Scientist: The target is a phosphopantetheine-binding protein from Actinomycetes, with the sequence MLSTADIKERVVEQLMETLEDVGVVVPGIDGSDELNALGLSSMLYARLVLKLEAEFGVEVFSGAEQPPNVRTVDDVVDAFARAIA

The starting binder is NNSASASSSGNIDFNEYLKILRKIAKIIEKAKKSGVTESEKRKAKRRMLKIVEESGYVEEFAGPLREAEDMIEKLN

Colleague: All the structures and binding effects we discuss are computed predictions rather than measurements.

Scientist: Take N1Y/E67L. Binder N1, in a loop, grazes target N36, while E67, in helix 3, hydrogen-bonds to target S41 and rests on M43. What happens?

Colleague: The modelled interface deteriorates sharply, and no reliable pose emerges. Leucine cannot make the hydrogen bond to S41, which may matter, but the two mutations share the result. We keep the starting design as the parent sequence.

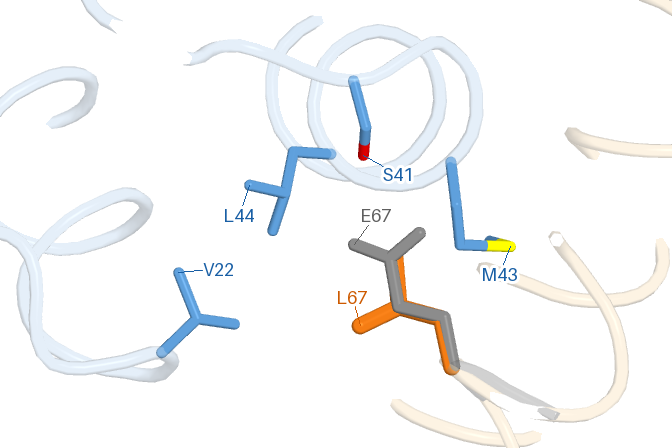
E67L overlaid on the parent's pose near target V22, S41, M43 and L44, with the old side chain gray, the new one orange and target residues blue. These views use one predicted model apiece and draw its polar contacts as dashes; only those that persist from model to model count as bonds in the text.

Scientist: What about E29Q? That glutamate in binder helix 1 forms a salt bridge with target R47 and lies against K51.

Colleague: It ranks worse and is set aside. The binder adopts a different pose, in which Q29 only brushes target E53, A54, V58 and E59. Glutamine has nearly the same shape but no charge, so attraction to the basic patch probably helps position the helix.

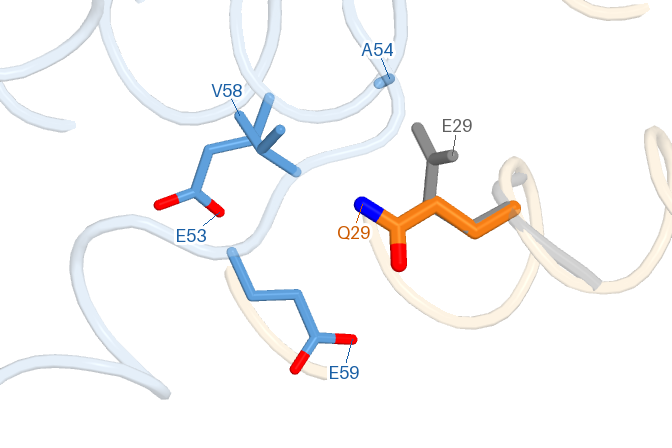
E29Q near target E53, A54, V58 and E59, with the old binder overlaid on the new pose.

Scientist: And E67I, changing only the binder residue that touches target S41 and M43?

Colleague: That is predicted to be strongly deleterious, with no dependable pose, so E67 stays. Like leucine, isoleucine offers a greasy surface to M43 but nothing to the S41 hydroxyl. The polar contact appears important.

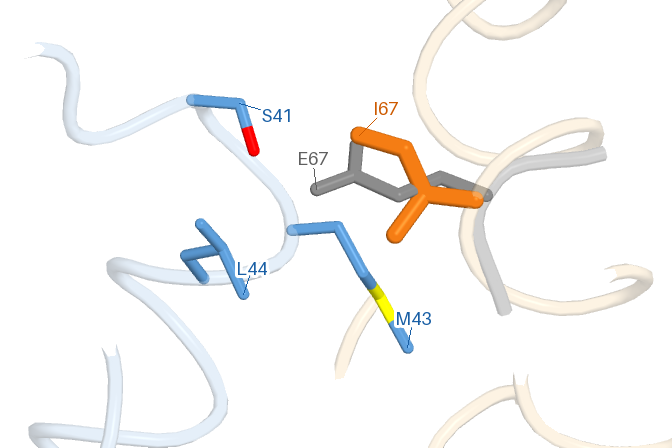
E67I beside target S41, M43 and L44.

Scientist: How does N2D fare? Binder N2 is in the N-terminal loop, in slight contact with target N36 and S42.

Colleague: It is predicted to be neutral, and the parent sequence stands. D2 has no lasting contact with the target, so the added charge probably has little to act on.

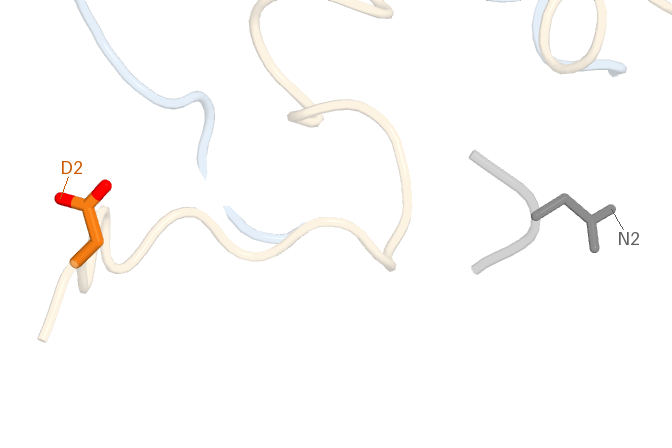
N2D with the old binder overlaid on the new pose and no target residue close enough to draw.

Scientist: Consider N15K. Binder N15, in helix 1, just reaches target Q66.

Colleague: This mutant ranks far worse and is dropped. It has no trustworthy pose, and the faint original contact does not explain so large an effect.

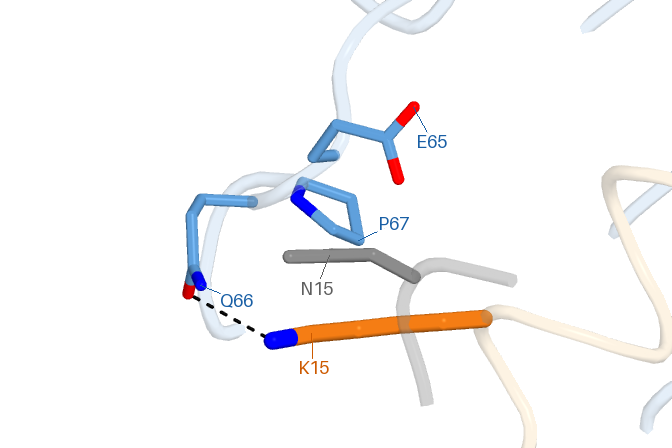
N15K near target E65, Q66 and P67.

Scientist: Binder K32, in helix 1, pairs with target D21 but also sits near the like charges of R47 and K51. What does K32Q do?

Colleague: It is computed to be unfavorable, so we retain K32. Glutamine hydrogen-bonds to R47 but gives up the salt bridge to D21. That ion pair seems worth more than the new bond and the relief from repulsion together.

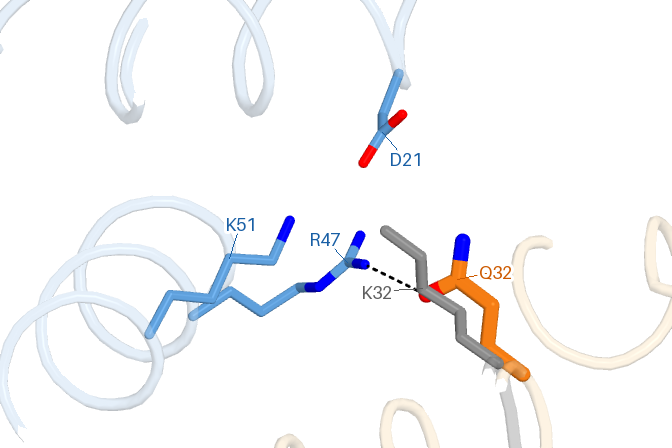
K32Q among target D21, R47 and K51.

Scientist: What of A4F? This alanine in the binder's N-terminal loop has no persistent target contact.

Colleague: The modelled interface improves, and A4F enters the parent sequence. The phenylalanine settles against target L35, Y45 and V70. Its ring likely covers a hydrophobic patch that alanine is too short to reach, giving the loop a foothold.

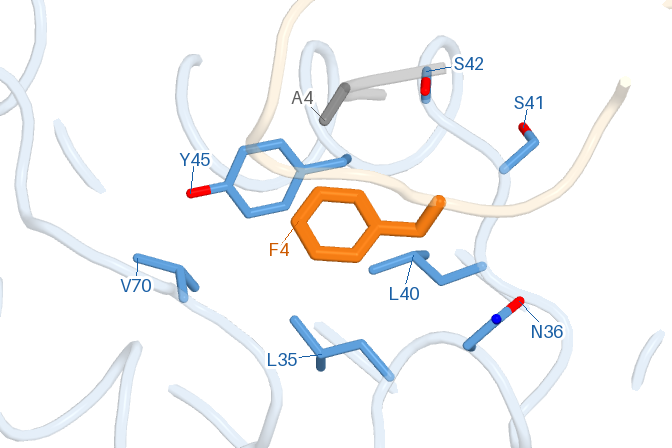
A4F near target L35, N36, L40, S41, S42, Y45 and V70, with the old binder overlaid on the new pose.

Scientist: On that background, take S3L/N15K. Binder S3, in the loop, skims target S42, and N15 skims Q66.

Colleague: The pair is predicted to be beneficial, and both are carried forward. L3 nestles against target L35, N36, L40 and Y45, while K15 only grazes A64. Binder F14 gains packing on target P67 and P68, and N2 hydrogen-bonds to the P68 backbone, though binder L18 leaves Y45 and A46. More nonpolar coverage is a plausible reason, but neither mutation is tested alone on this background. Since N15K does so poorly in the starting design, its effect may depend on the surrounding sequence.

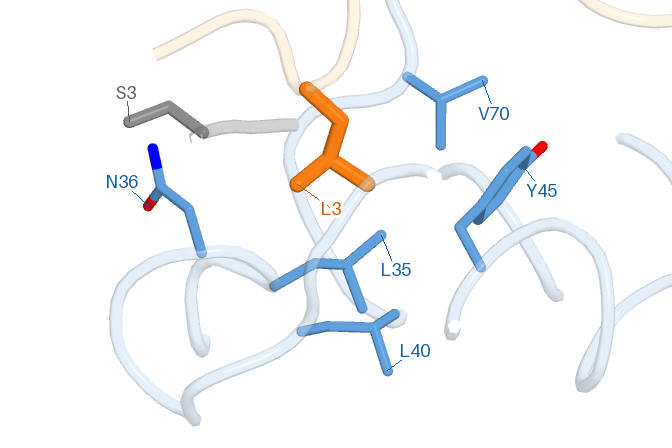
S3L near target L35, N36, L40, Y45 and V70, with the old binder overlaid on the new pose.

Scientist: Next is A68L, in binder helix 3, where alanine lies against target M43.

Colleague: It is computed to be highly unfavorable, and the binder has no well-defined placement. Leucine suits methionine chemically, so the likely problem is lack of room. A68 remains.

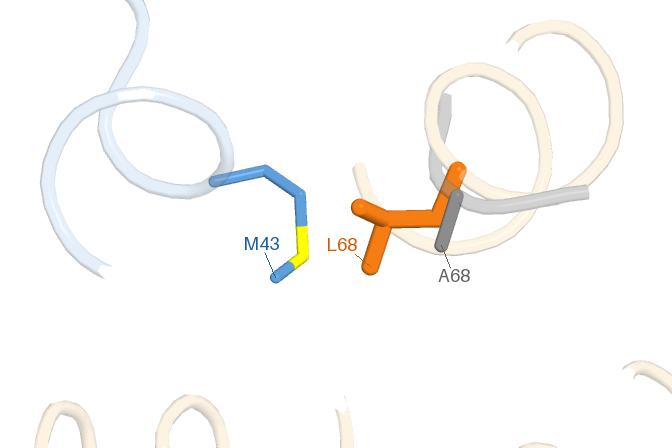
A68L overlaid on the parent's pose beside target M43.

Scientist: How about R22F/M71V? Binder R22, in helix 1, contacts target L50 and F61 and forms a salt bridge with E53. M71, in helix 3, spans target V22, M43, L44 and R47.

Colleague: The mutant ranks worse, so neither is kept. F22 packs against target A46, V49, L50, F61 and S62 but cannot pair with E53, and the shorter V71 scarcely reaches V22 and R47. Binder K15 gains a salt bridge to target E65, while L18 loses F61. The missing E53 pairing, the reduced reach at position 71, or both could outweigh the gains.

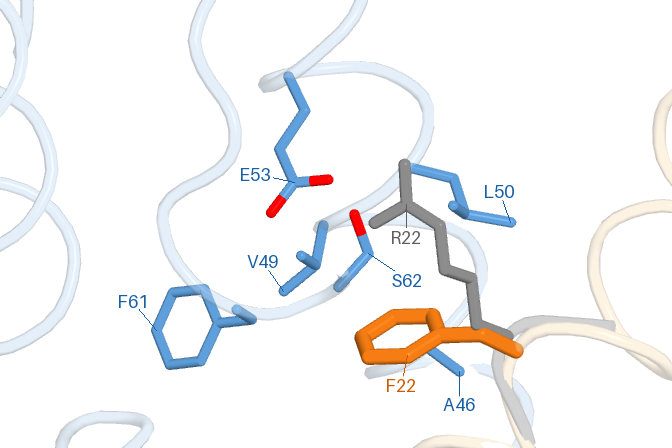
R22F among target A46, V49, L50, E53, F61 and S62.

Scientist: And E29T, replacing the binder glutamate that pairs with target R47 and leans on K51?

Colleague: The modelled interface deteriorates badly, leaving no credible pose, and E29 stays. Threonine is shorter as well as uncharged. Together with E29Q, this suggests that the site needs a negative charge within reach of R47.

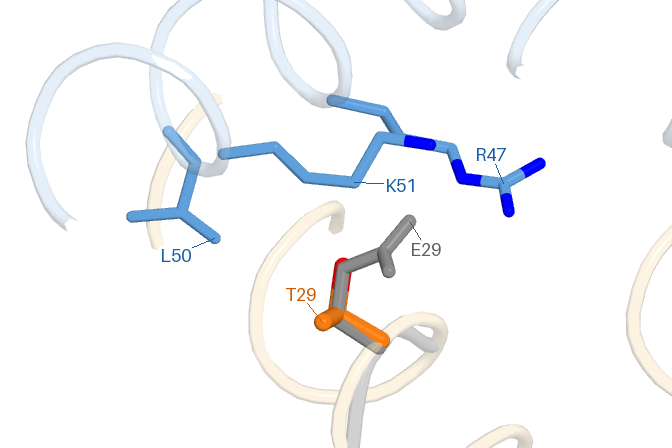
E29T overlaid on the parent's pose near target R47, L50 and K51.

Scientist: Binder I28, in helix 1, also rests against target R47. What is the prediction for I28E?

Colleague: Strongly deleterious, with no settled pose, so the parent sequence is unchanged. An acid beside arginine sounds attractive, but arginine also has a hydrocarbon stem. Isoleucine probably packs there, in a spot too enclosed for a charge.

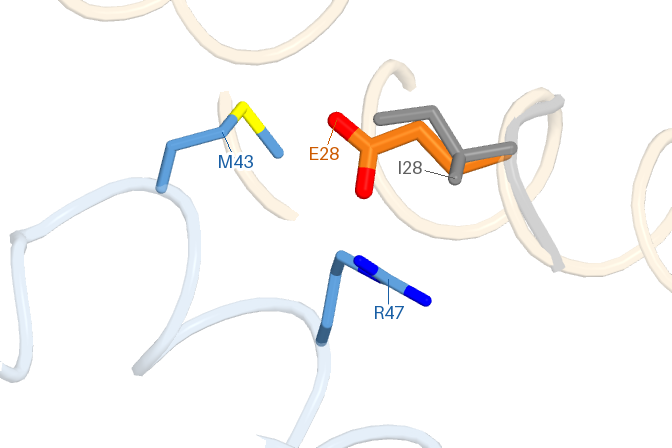
I28E overlaid on the parent's pose near target M43 and R47.

Scientist: Take A25E/K32Y, both in binder helix 1. A25 sits against target A46 and R47, and K32 pairs with D21, near R47 and K51.

Colleague: It ranks much worse and is discarded. E25 forms a salt bridge with target R47 and touches L50, while Y32 lies on D21 and hydrogen-bonds to its backbone. However, the ion pair with D21 is gone, as with K32Q, and binder L21 loses target S42. Glutamate may also crowd a spot that fits alanine, though the two effects cannot be separated. New contacts need not mean a better fit.

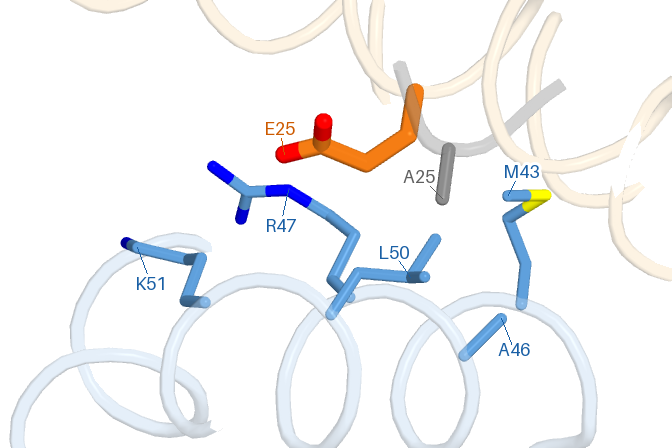
A25E among target M43, A46, R47, L50 and K51.

Scientist: What about A68V/M71D in binder helix 3? Both original residues touch target M43, and M71 also reaches V22, L44 and R47.

Colleague: The combination is computed to be very unfavorable, gives no reliable pose and is not adopted. Valine adds bulk where leucine already seems not to fit, and aspartate puts a charge against a largely hydrophobic surface. Either could be responsible.

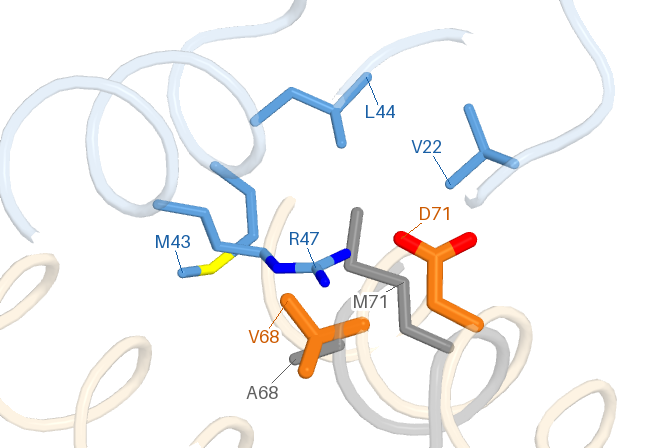
A68V/M71D overlaid on the parent's pose near target V22, M43, L44 and R47.

Scientist: And L21Y? That leucine in binder helix 1 packs against target S42.

Colleague: The modelled interface deteriorates greatly, with no convincing placement of the binder. Tyrosine's long, rigid ring may be too large for the space against the target helix. We keep L21.

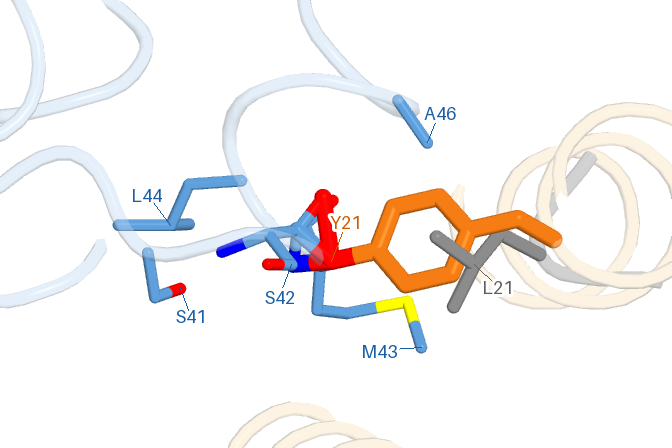
L21Y near target S41, S42, M43, L44 and A46.

Scientist: How does R22K do? The binder arginine lies on target L50 and F61 and pairs with E53.

Colleague: It is predicted to be beneficial and joins the parent sequence. Lysine keeps the E53 salt bridge while giving up the packing on L50 and F61. Binder F14 now reaches target F61 and L18 regains A46, although the hydrogen bond from binder N2 to target P68 is lost. Perhaps the slimmer side chain lets helix 1 seat better while preserving the charge pair.

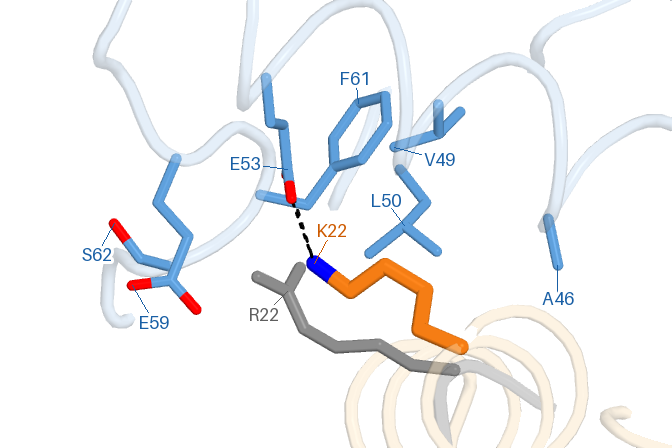
R22K near target A46, V49, L50, E53, E59, F61 and S62.

Scientist: What about N1S? In the parent sequence, this binder loop residue makes no stable target contact.

Colleague: It ranks about the same and is not taken up. S1 makes no stable contact either. Binder K15 picks up target S62 and L3 loses S41, with little apparent net effect.

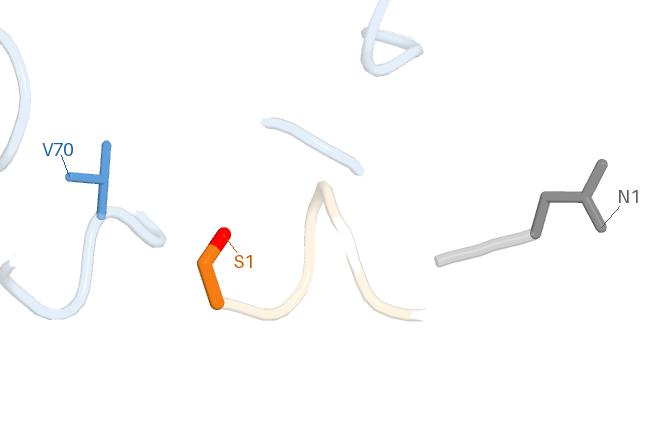
N1S near target V70, with the old binder overlaid on the new pose.

Scientist: Which design comes out best overall?

Colleague: The one carrying S3L/A4F/N15K/R22K. It ranks far better than the start and has a confidently predicted interface. Its sequence is NNLFSASSSGNIDFKEYLKILKKIAKIIEKAKKSGVTESEKRKAKRRMLKIVEESGYVEEFAGPLREAEDMIEKLN

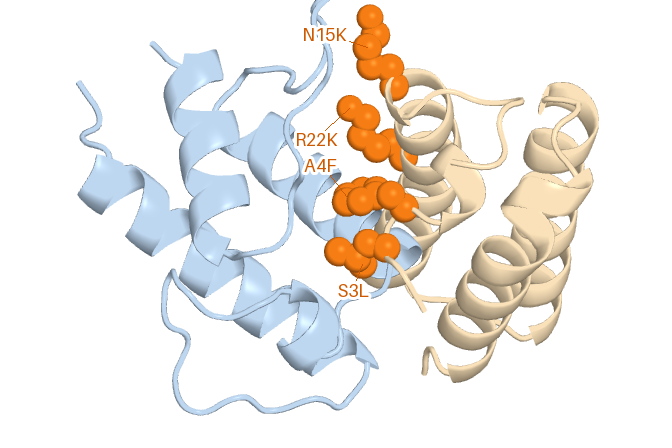
The final complex, with the target pale blue, the binder pale orange and the side chains that differ from the start as orange spheres.

Scientist: So what does this target want from a binder?

Colleague: The predictions favor close nonpolar packing held in place by polar partners. In the binder's loop, large hydrophobic side chains, L3 and F4, cover target L35 and Y45. In helix 1, F14 and L18 meet target F61, L21 fits against S42 and A46, and I24 rests on M43, while small A25 and nonpolar I28 lie against R47. In helix 3, small A68 and long, flexible M71 pack on target M43.

For the polar partners, they favor lysine at binder 22 for target E53, glutamate at 29 for R47, lysine at 32 for D21, and glutamate at 67 for S41. They argue against removing those pairings, enlarging binder L21 or A68, or putting an acid at 28. Acids at 25 and 71 also look risky, although they appear only in double mutants. The conservative mutations at binder positions 1 and 2 make little predicted difference.